# Minibinder design against a bacterial histidine kinase/HSP90-like ATPase domain-containing protein

Target sequence: MRYGKETKLGTSDVLDKSEEYFGEGGLGLELVSRDDCCISLVGGGGHVTVTVSEGEKTSVDLETREWDYHVKKFMADELK

Starting binder: GKPEIREMEDENDKTRVKLTGFSEASKAKILAVVAKYAGMPVEELKAKRAKFFNQGGDIEFELEDEEILGFEAMRELNKILRAA

Folding the sequences together gives this model.
Amino acid sequence: MRYGKETKLGTSDVLDKSEEYFGEGGLGLELVSRDDCCISLVGGGGHVTVTVSEGEKTSVDLETREWDYHVKKFMADELK
Amino acid sequence: GKPEIREMEDENDKTRVKLTGFSEASKAKILAVVAKYAGMPVEELKAKRAKFFNQGGDIEFELEDEEILGFEAMRELNKILRAA
């Protein structure tokens, strides 16, 4: 499924938090790629792709297979 | 594009769910699941919470905080999404 939220965090902060939460130090997903707009991780037969865009608030788009619960928890806990 | 279920949080503690690219049969299955876990009849969900969009037959509806879809609801929705 796909999830959307706006946050006061900067785009790089969102990508850093995403890598920390989903990646090796967190849930253990494998980092596939990261650039200035996007991070992609894979694991457990699924994936997480986080896309950020600048604006008055940062727009965060999260697309996932198999990690929906953790994506929603990340959005609630980390994206204020 | 591909069929998609998108969940969006707004600043008023409401969750919006948007369905894009689904057949009418798949939309009916999704609405039945959402209604089941939201604790209301599907007719009430459609009449009071749903907005129908002309382009592509997209549908959007609102859920309150106490109606937020949990793990079991998301599992059922993902089964419909994969089958679509």
């Amino acid at each position: 499924m796909r999830y959307g939220k706006e946050t006061k965090l900067g785009t790089s902060d969102v990508l850093d938090k995403s890598e920390e939460y989903f990646g090796e130090g967190g849930l253990g997903l494998e980092l596939v790629s990261r650039d200035d707009c996007c991070i992609s991780l894979v694991g457990g037969g699924g994936h997480v792709t986080v896309t950020v865009s600048e604006g008055e608030k940062t727009s965060v788009d999260l697309e996932t297979r198999e990690w929906d619960y953790h994506v929603k928890k990340f959005m609630a806990d980390e994206l204020k | 594009g591909k069929p998609e279920i998108r969940e969006m949080e707004d600043e008023n503690d409401k969750t919006r769910v948007k369905l894009t690219g689904f057949s009418e049969a798949s939309k009916a299955k999704i609405l039945a699941v959402v209604a089941k876990y939201a604790g209301m009849p599907v007719e009430e969900l459609k009449a009071k919470r749903a907005k129908f969009f002309n382009q592509g037959g997209d549908i959007e509806f609102e859920l309150e905080d106490e109606e937020i879809l949990g793990f079991e609801a998301m599992r059922e929705l993902n089964k419909i999404l994969r089958a679509a």

All structures and binding outcomes here are computational predictions, and none has been measured.

## The strand pairing and target Asp68

Following I5L, the target is predicted to be bound less well than by the starting design, which is the initial template. Ile5, in the binder's first strand, rests against target Met1 and shares a backbone hydrogen bond with Arg2. Leucine keeps both and also reaches target Tyr3 and Gly4, but the binder shifts and its Arg6 loses contact with target Arg2 and Asp61. Isoleucine's β-branched shape, well suited to strands, may help hold the original alignment.

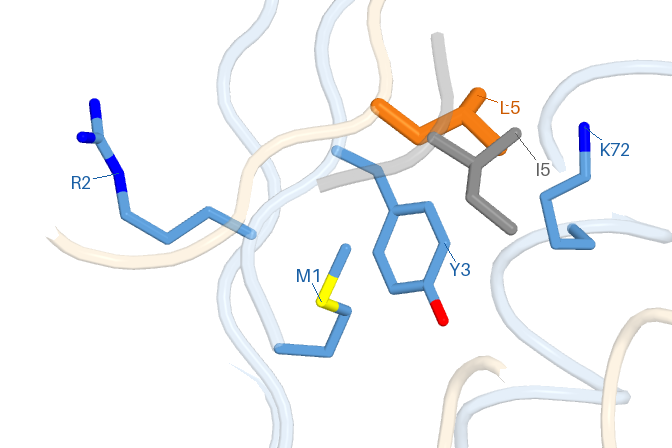
I5L near target Met1, Arg2, Tyr3 and Lys72, with the old binder laid onto the new pose, the old side chain gray, the new one orange and target residues blue. Each close-up shows one of several predicted models, with close polar atoms joined by dashes; the text counts only contacts that most of the models share.

If M8E is made, binding is likely to be far poorer. Binder Met8, in the same strand, only grazes target Gly4, yet with glutamate no reliable complex is predicted. So light a contact does not explain the size of the loss.

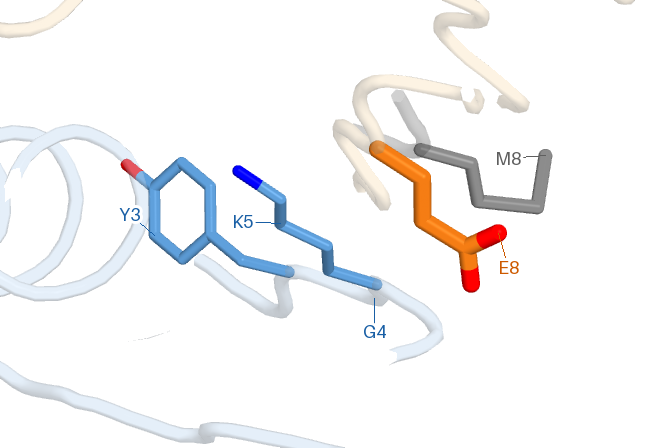
M8E laid onto the earlier pose, beside target Tyr3, Gly4 and Lys5.

Introduced into this binder, N78I is a large predicted setback. Asn78, in the binder's third helix, hydrogen-bonds to target Asp68. Isoleucine cannot donate that bond, which may be why the model finds no convincing placement for this candidate.

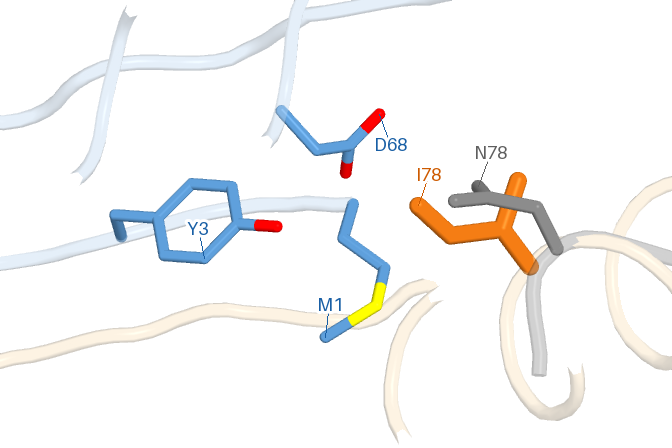
N78I laid onto the earlier pose, near target Met1, Tyr3 and Asp68.

I5K greatly weakens predicted affinity. The binding mode becomes uncertain once lysine replaces the isoleucine lying against target Met1. A flexible, charged side chain is probably a poor partner for that nonpolar surface.

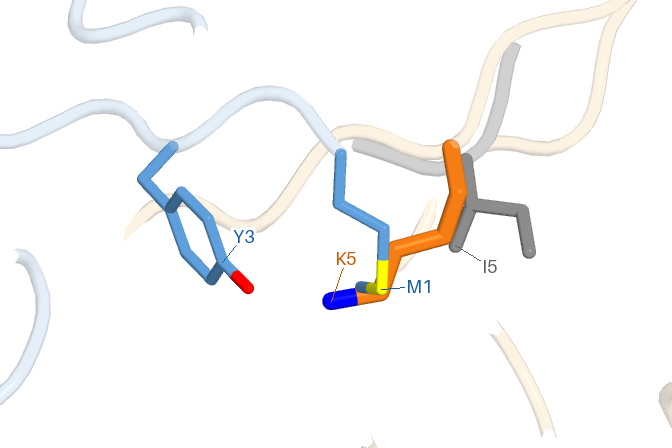
I5K laid onto the earlier pose, beside target Met1 and Tyr3.

## Around target Lys72 and along the third helix

Following E7F, the target is expected to be bound about as well as by the template, which stays unchanged. Binder Glu7 makes backbone hydrogen bonds to target Arg2 and Gly4, leans on Tyr3 and forms a salt bridge with Lys72. Phenylalanine keeps the backbone bonds and Tyr3 but trades Lys72 for Met1, which binder Met74 now also touches. The added nonpolar contact seems to offset the lost charge pair.

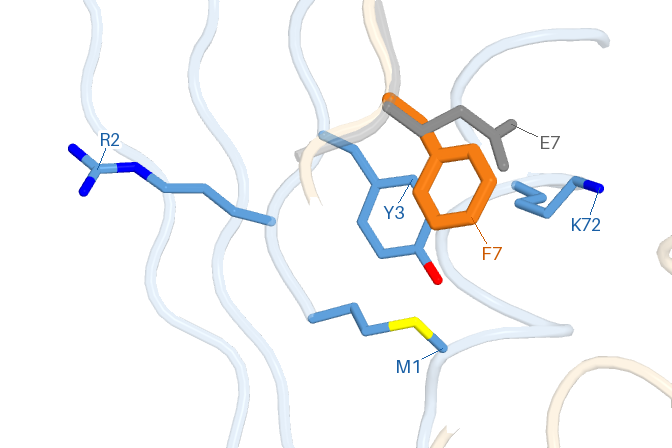
E7F among target Met1, Arg2, Tyr3 and Lys72.

If R82I is made, binding is likely to be poorer. Arg82, near the end of the binder's third helix, forms a salt bridge with target Glu66 while lying close to the like-charged Arg65. Isoleucine only brushes Arg65. The lost attraction apparently outweighs any relief from repulsion.

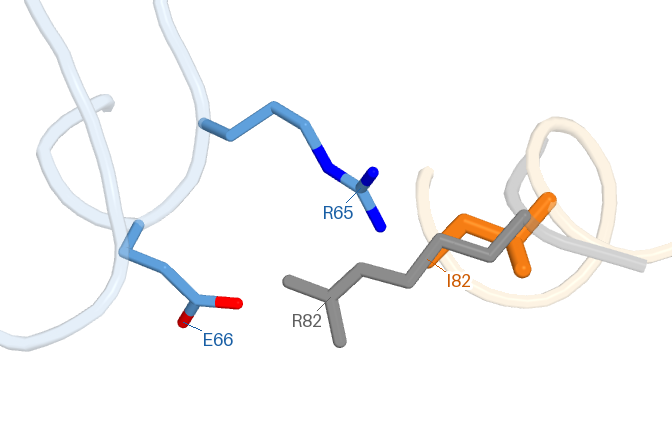
R82I beside target Arg65 and Glu66.

Introduced into this binder, N78M is a predicted setback. The hydrogen bond to target Asp68 disappears and the binder docks differently, with methionine against target Leu27, Gly43, Gly44 and Trp67. These contacts belong to another arrangement, so they do not add to the original interface, which Asn78 may help to position.

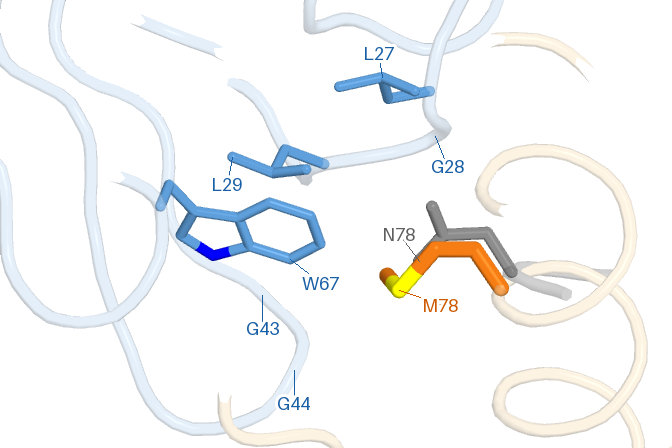
N78M with the old binder laid onto the new pose, near target Leu27, Gly43, Gly44 and Trp67.

M74L improves predicted affinity, and this candidate becomes the template. Met74, in the binder's third helix, lies against target Asp68, Tyr69 and Lys72. Leucine keeps Asp68 and Lys72 and trades Tyr69 for Met1. Being less flexible than methionine, it may fit more firmly among the binder's other nonpolar residues around target Met1.

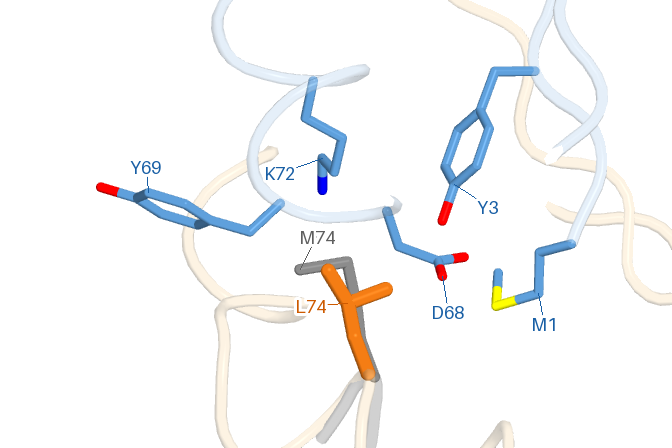
M74L among target Met1, Tyr3, Asp68, Tyr69 and Lys72.

## Polar contacts with target Asp61, Asp68 and Lys72

Following R6E, the target is predicted to be bound far less well than by the template. Arg6, in the binder's first strand, lies along target Arg2 and forms a salt bridge with Asp61. Glutamate keeps the Arg2 contact but loses the bridge and brings a negative charge toward Asp61. Repulsion is a plausible cause, though this change alone cannot separate it from the missing bridge.

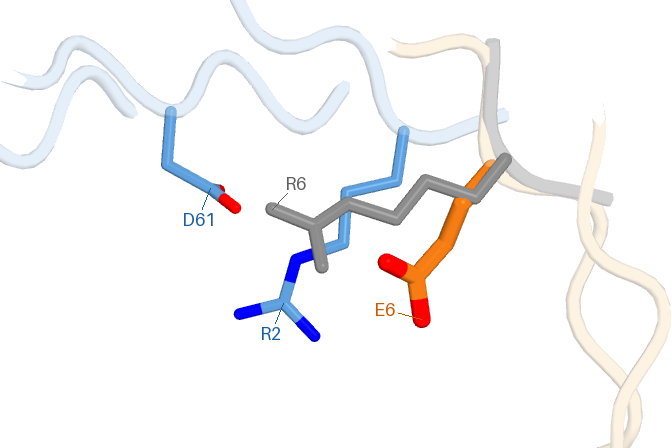
R6E beside target Arg2 and Asp61.

If N78G is made, binding is likely to be far poorer. In this template, binder Asn78 touches target Met1 as well as bonding to Asp68. Glycine has no side chain and keeps no consistent contact with the target. It may also loosen the helix.

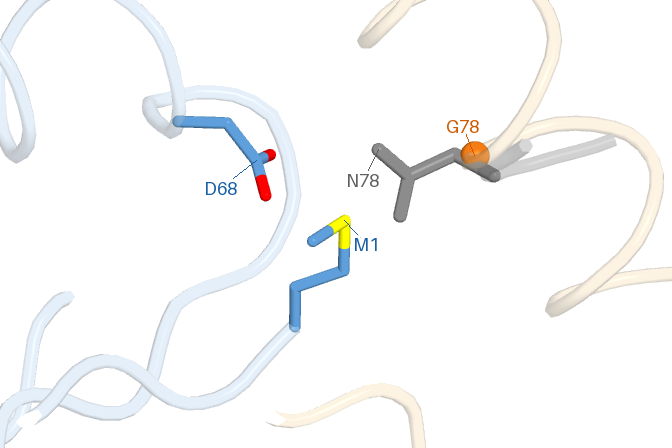
N78G near target Met1 and Asp68.

Introduced into this binder, E66L is a large predicted setback. The binder's Glu66 sits in a loop and has a backbone hydrogen bond to target Lys72, whereas the leucine candidate yields no dependable complex. That bond alone does not explain the result. The loop's shape, or its negative charge near the lysine, may matter.

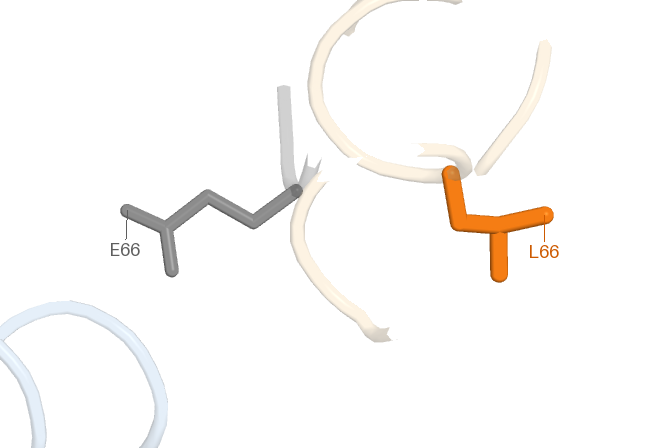
E66L laid onto the earlier pose, with no target residue close enough to be drawn.

N78I, now on the template carrying M74L, again greatly weakens predicted affinity. The asparagine it replaces contacts target Met1 and Asp68, and without it the binder's placement is uncertain. Isoleucine, methionine and glycine all lack a side-chain hydrogen bond donor, which points to the Asp68 bond as the common need.

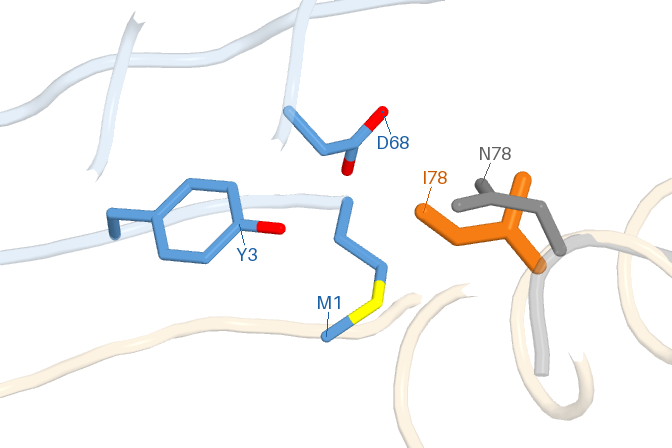
N78I laid onto the pose of the M74L template, near target Met1, Tyr3 and Asp68.

## Packing on target Tyr69, Tyr3 and Met1

Following F71V, the target is expected to be bound less well than by the template. Phe71, in the binder's third helix, meets target Tyr69, and so does valine. The contact partner is unchanged, but the smaller side chain probably covers less of the tyrosine ring.

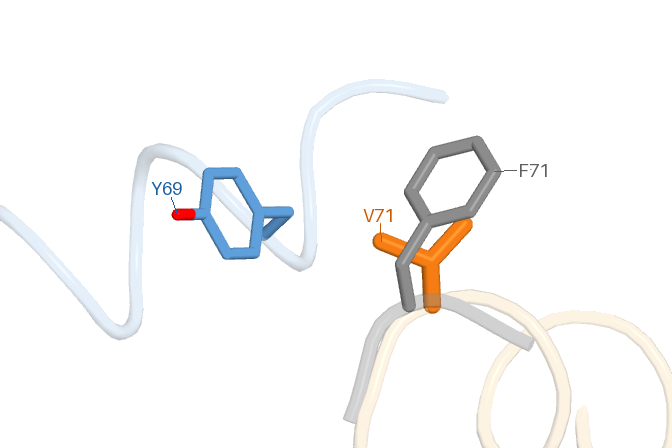
F71V against target Tyr69.

If R6L is made, binding is likely to be comparable, and the template keeps Arg6. Leucine gives up the salt bridge to target Asp61, stays against Arg2 and adds Tyr3. The bridge therefore looks replaceable by packing, which suggests that R6E suffers mainly from its negative charge.

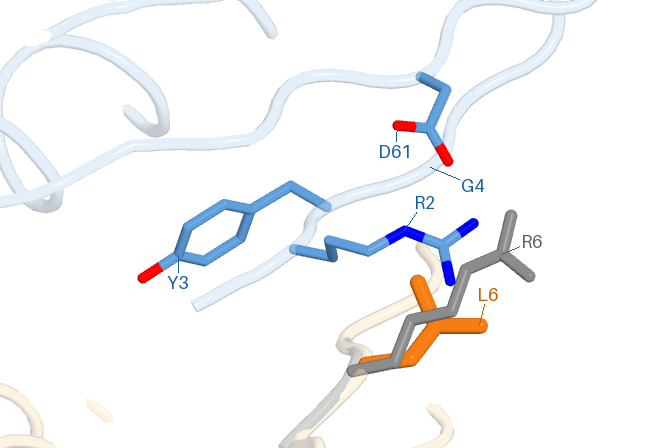
R6L among target Arg2, Tyr3, Gly4 and Asp61.

Introduced into this binder, E7L is a predicted improvement and is carried into the template alongside M74L. Leucine preserves the backbone bonds to target Arg2 and Gly4 and the packing on Tyr3, but drops the salt bridge with Lys72. Binder Glu9 takes up that bridge, giving up its own with target Lys5, and also touches Met75. Binder Glu11 gains a bridge to target Lys57, while binder Leu69 loses its backbone bond to Lys72.

The benefit may come from placing a nonpolar group on Tyr3 while a neighbour pairs with the lysine. E7F brings no such rearrangement of salt bridges, but it is made before M74L, so the two are not strictly comparable.

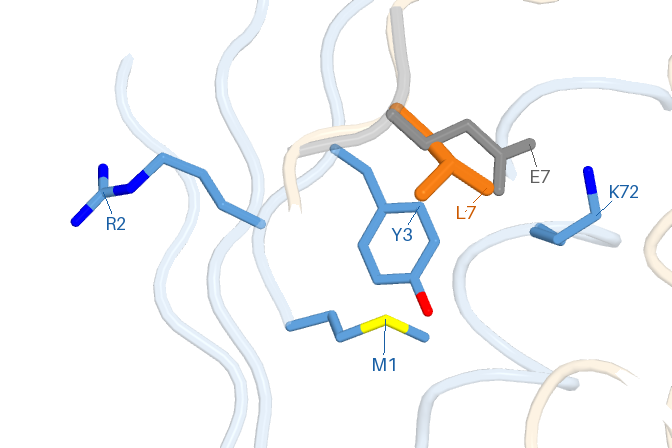
E7L among target Met1, Arg2, Tyr3 and Lys72.

L77F weakens predicted affinity. Leucine and phenylalanine at this position in the third helix both contact target Met1. With the ring present, binder Leu7 gains a contact with Met1, but Leu81 loses its own, and binder Glu66 loses its backbone bond to target Lys72. The extra bulk seems to disturb an already well-filled cluster.

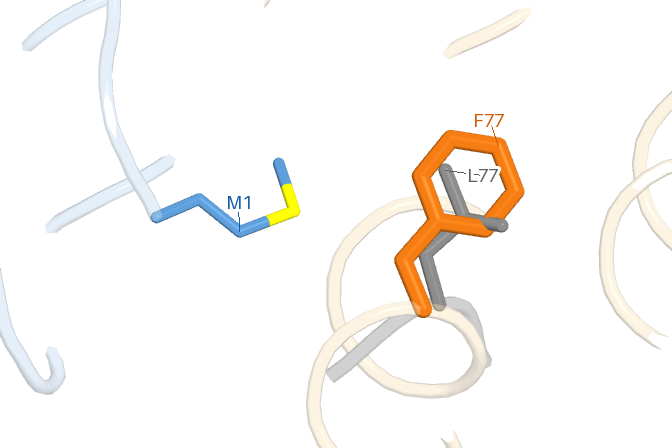
L77F against target Met1.

Following I5F, the target is predicted to be bound far less well than by the template. Phenylalanine retains both the contact with target Met1 and the backbone bond to Arg2, so the contacts do not account for the loss. Together with I5L and I5K, this suggests that the position depends on isoleucine's shape as well as its nonpolar character.

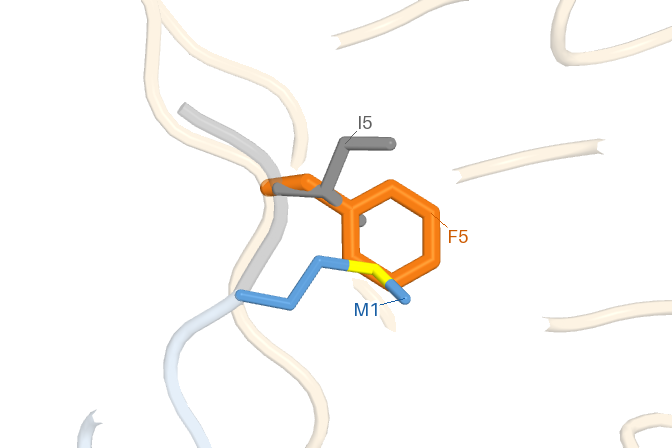
I5F against target Met1.

## The complex as a whole

The best design carries E7L+M74L. It is predicted to bind far better than the starting design, and its interface is modelled with confidence.

Final binder: GKPEIRLMEDENDKTRVKLTGFSEASKAKILAVVAKYAGMPVEELKAKRAKFFNQGGDIEFELEDEEILGFEALRELNKILRAA

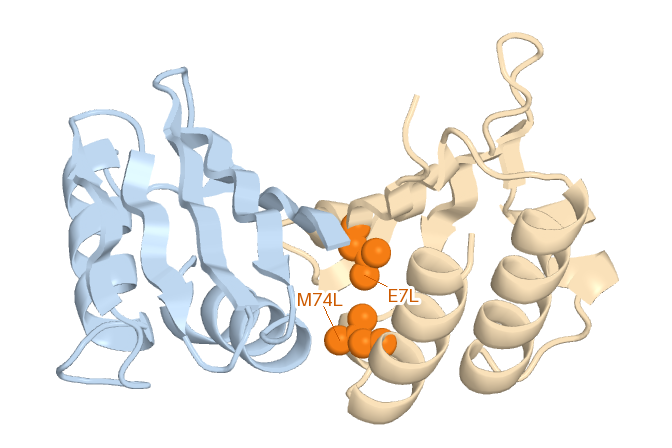
The whole final complex, with the target pale blue, the binder pale orange and the side chains changed by E7L+M74L as orange spheres.

The predictions favor a binder strand that pairs with the target's backbone at Arg2 and Gly4, through binder positions 5, 7 and 9, and a helix that helps surround target Met1. The preferred nonpolar side chains are mostly of moderate size: Ile5, Leu74, Leu77 and Leu81 around target Met1, and Leu7 on Tyr3. Leu74 also touches target Tyr69 in the final model, where the large ring of binder Phe71 is preferred to valine.

Around this core, the predictions favor binder Asn78 as a hydrogen bond donor to target Asp68, Arg82 opposite target Glu66, and arginine or leucine at position 6. Binder Glu4 and Glu11 pair with target Arg2 and Lys57, and binder Glu9 and Glu66 both pair with Lys72. Of these acids, only Glu66 is probed by a change.

They argue against acids at binder positions 6 and 8, phenylalanine at 5 or 77, leucine or lysine at 5, and loss of the polar side chains at 66, 78 and 82.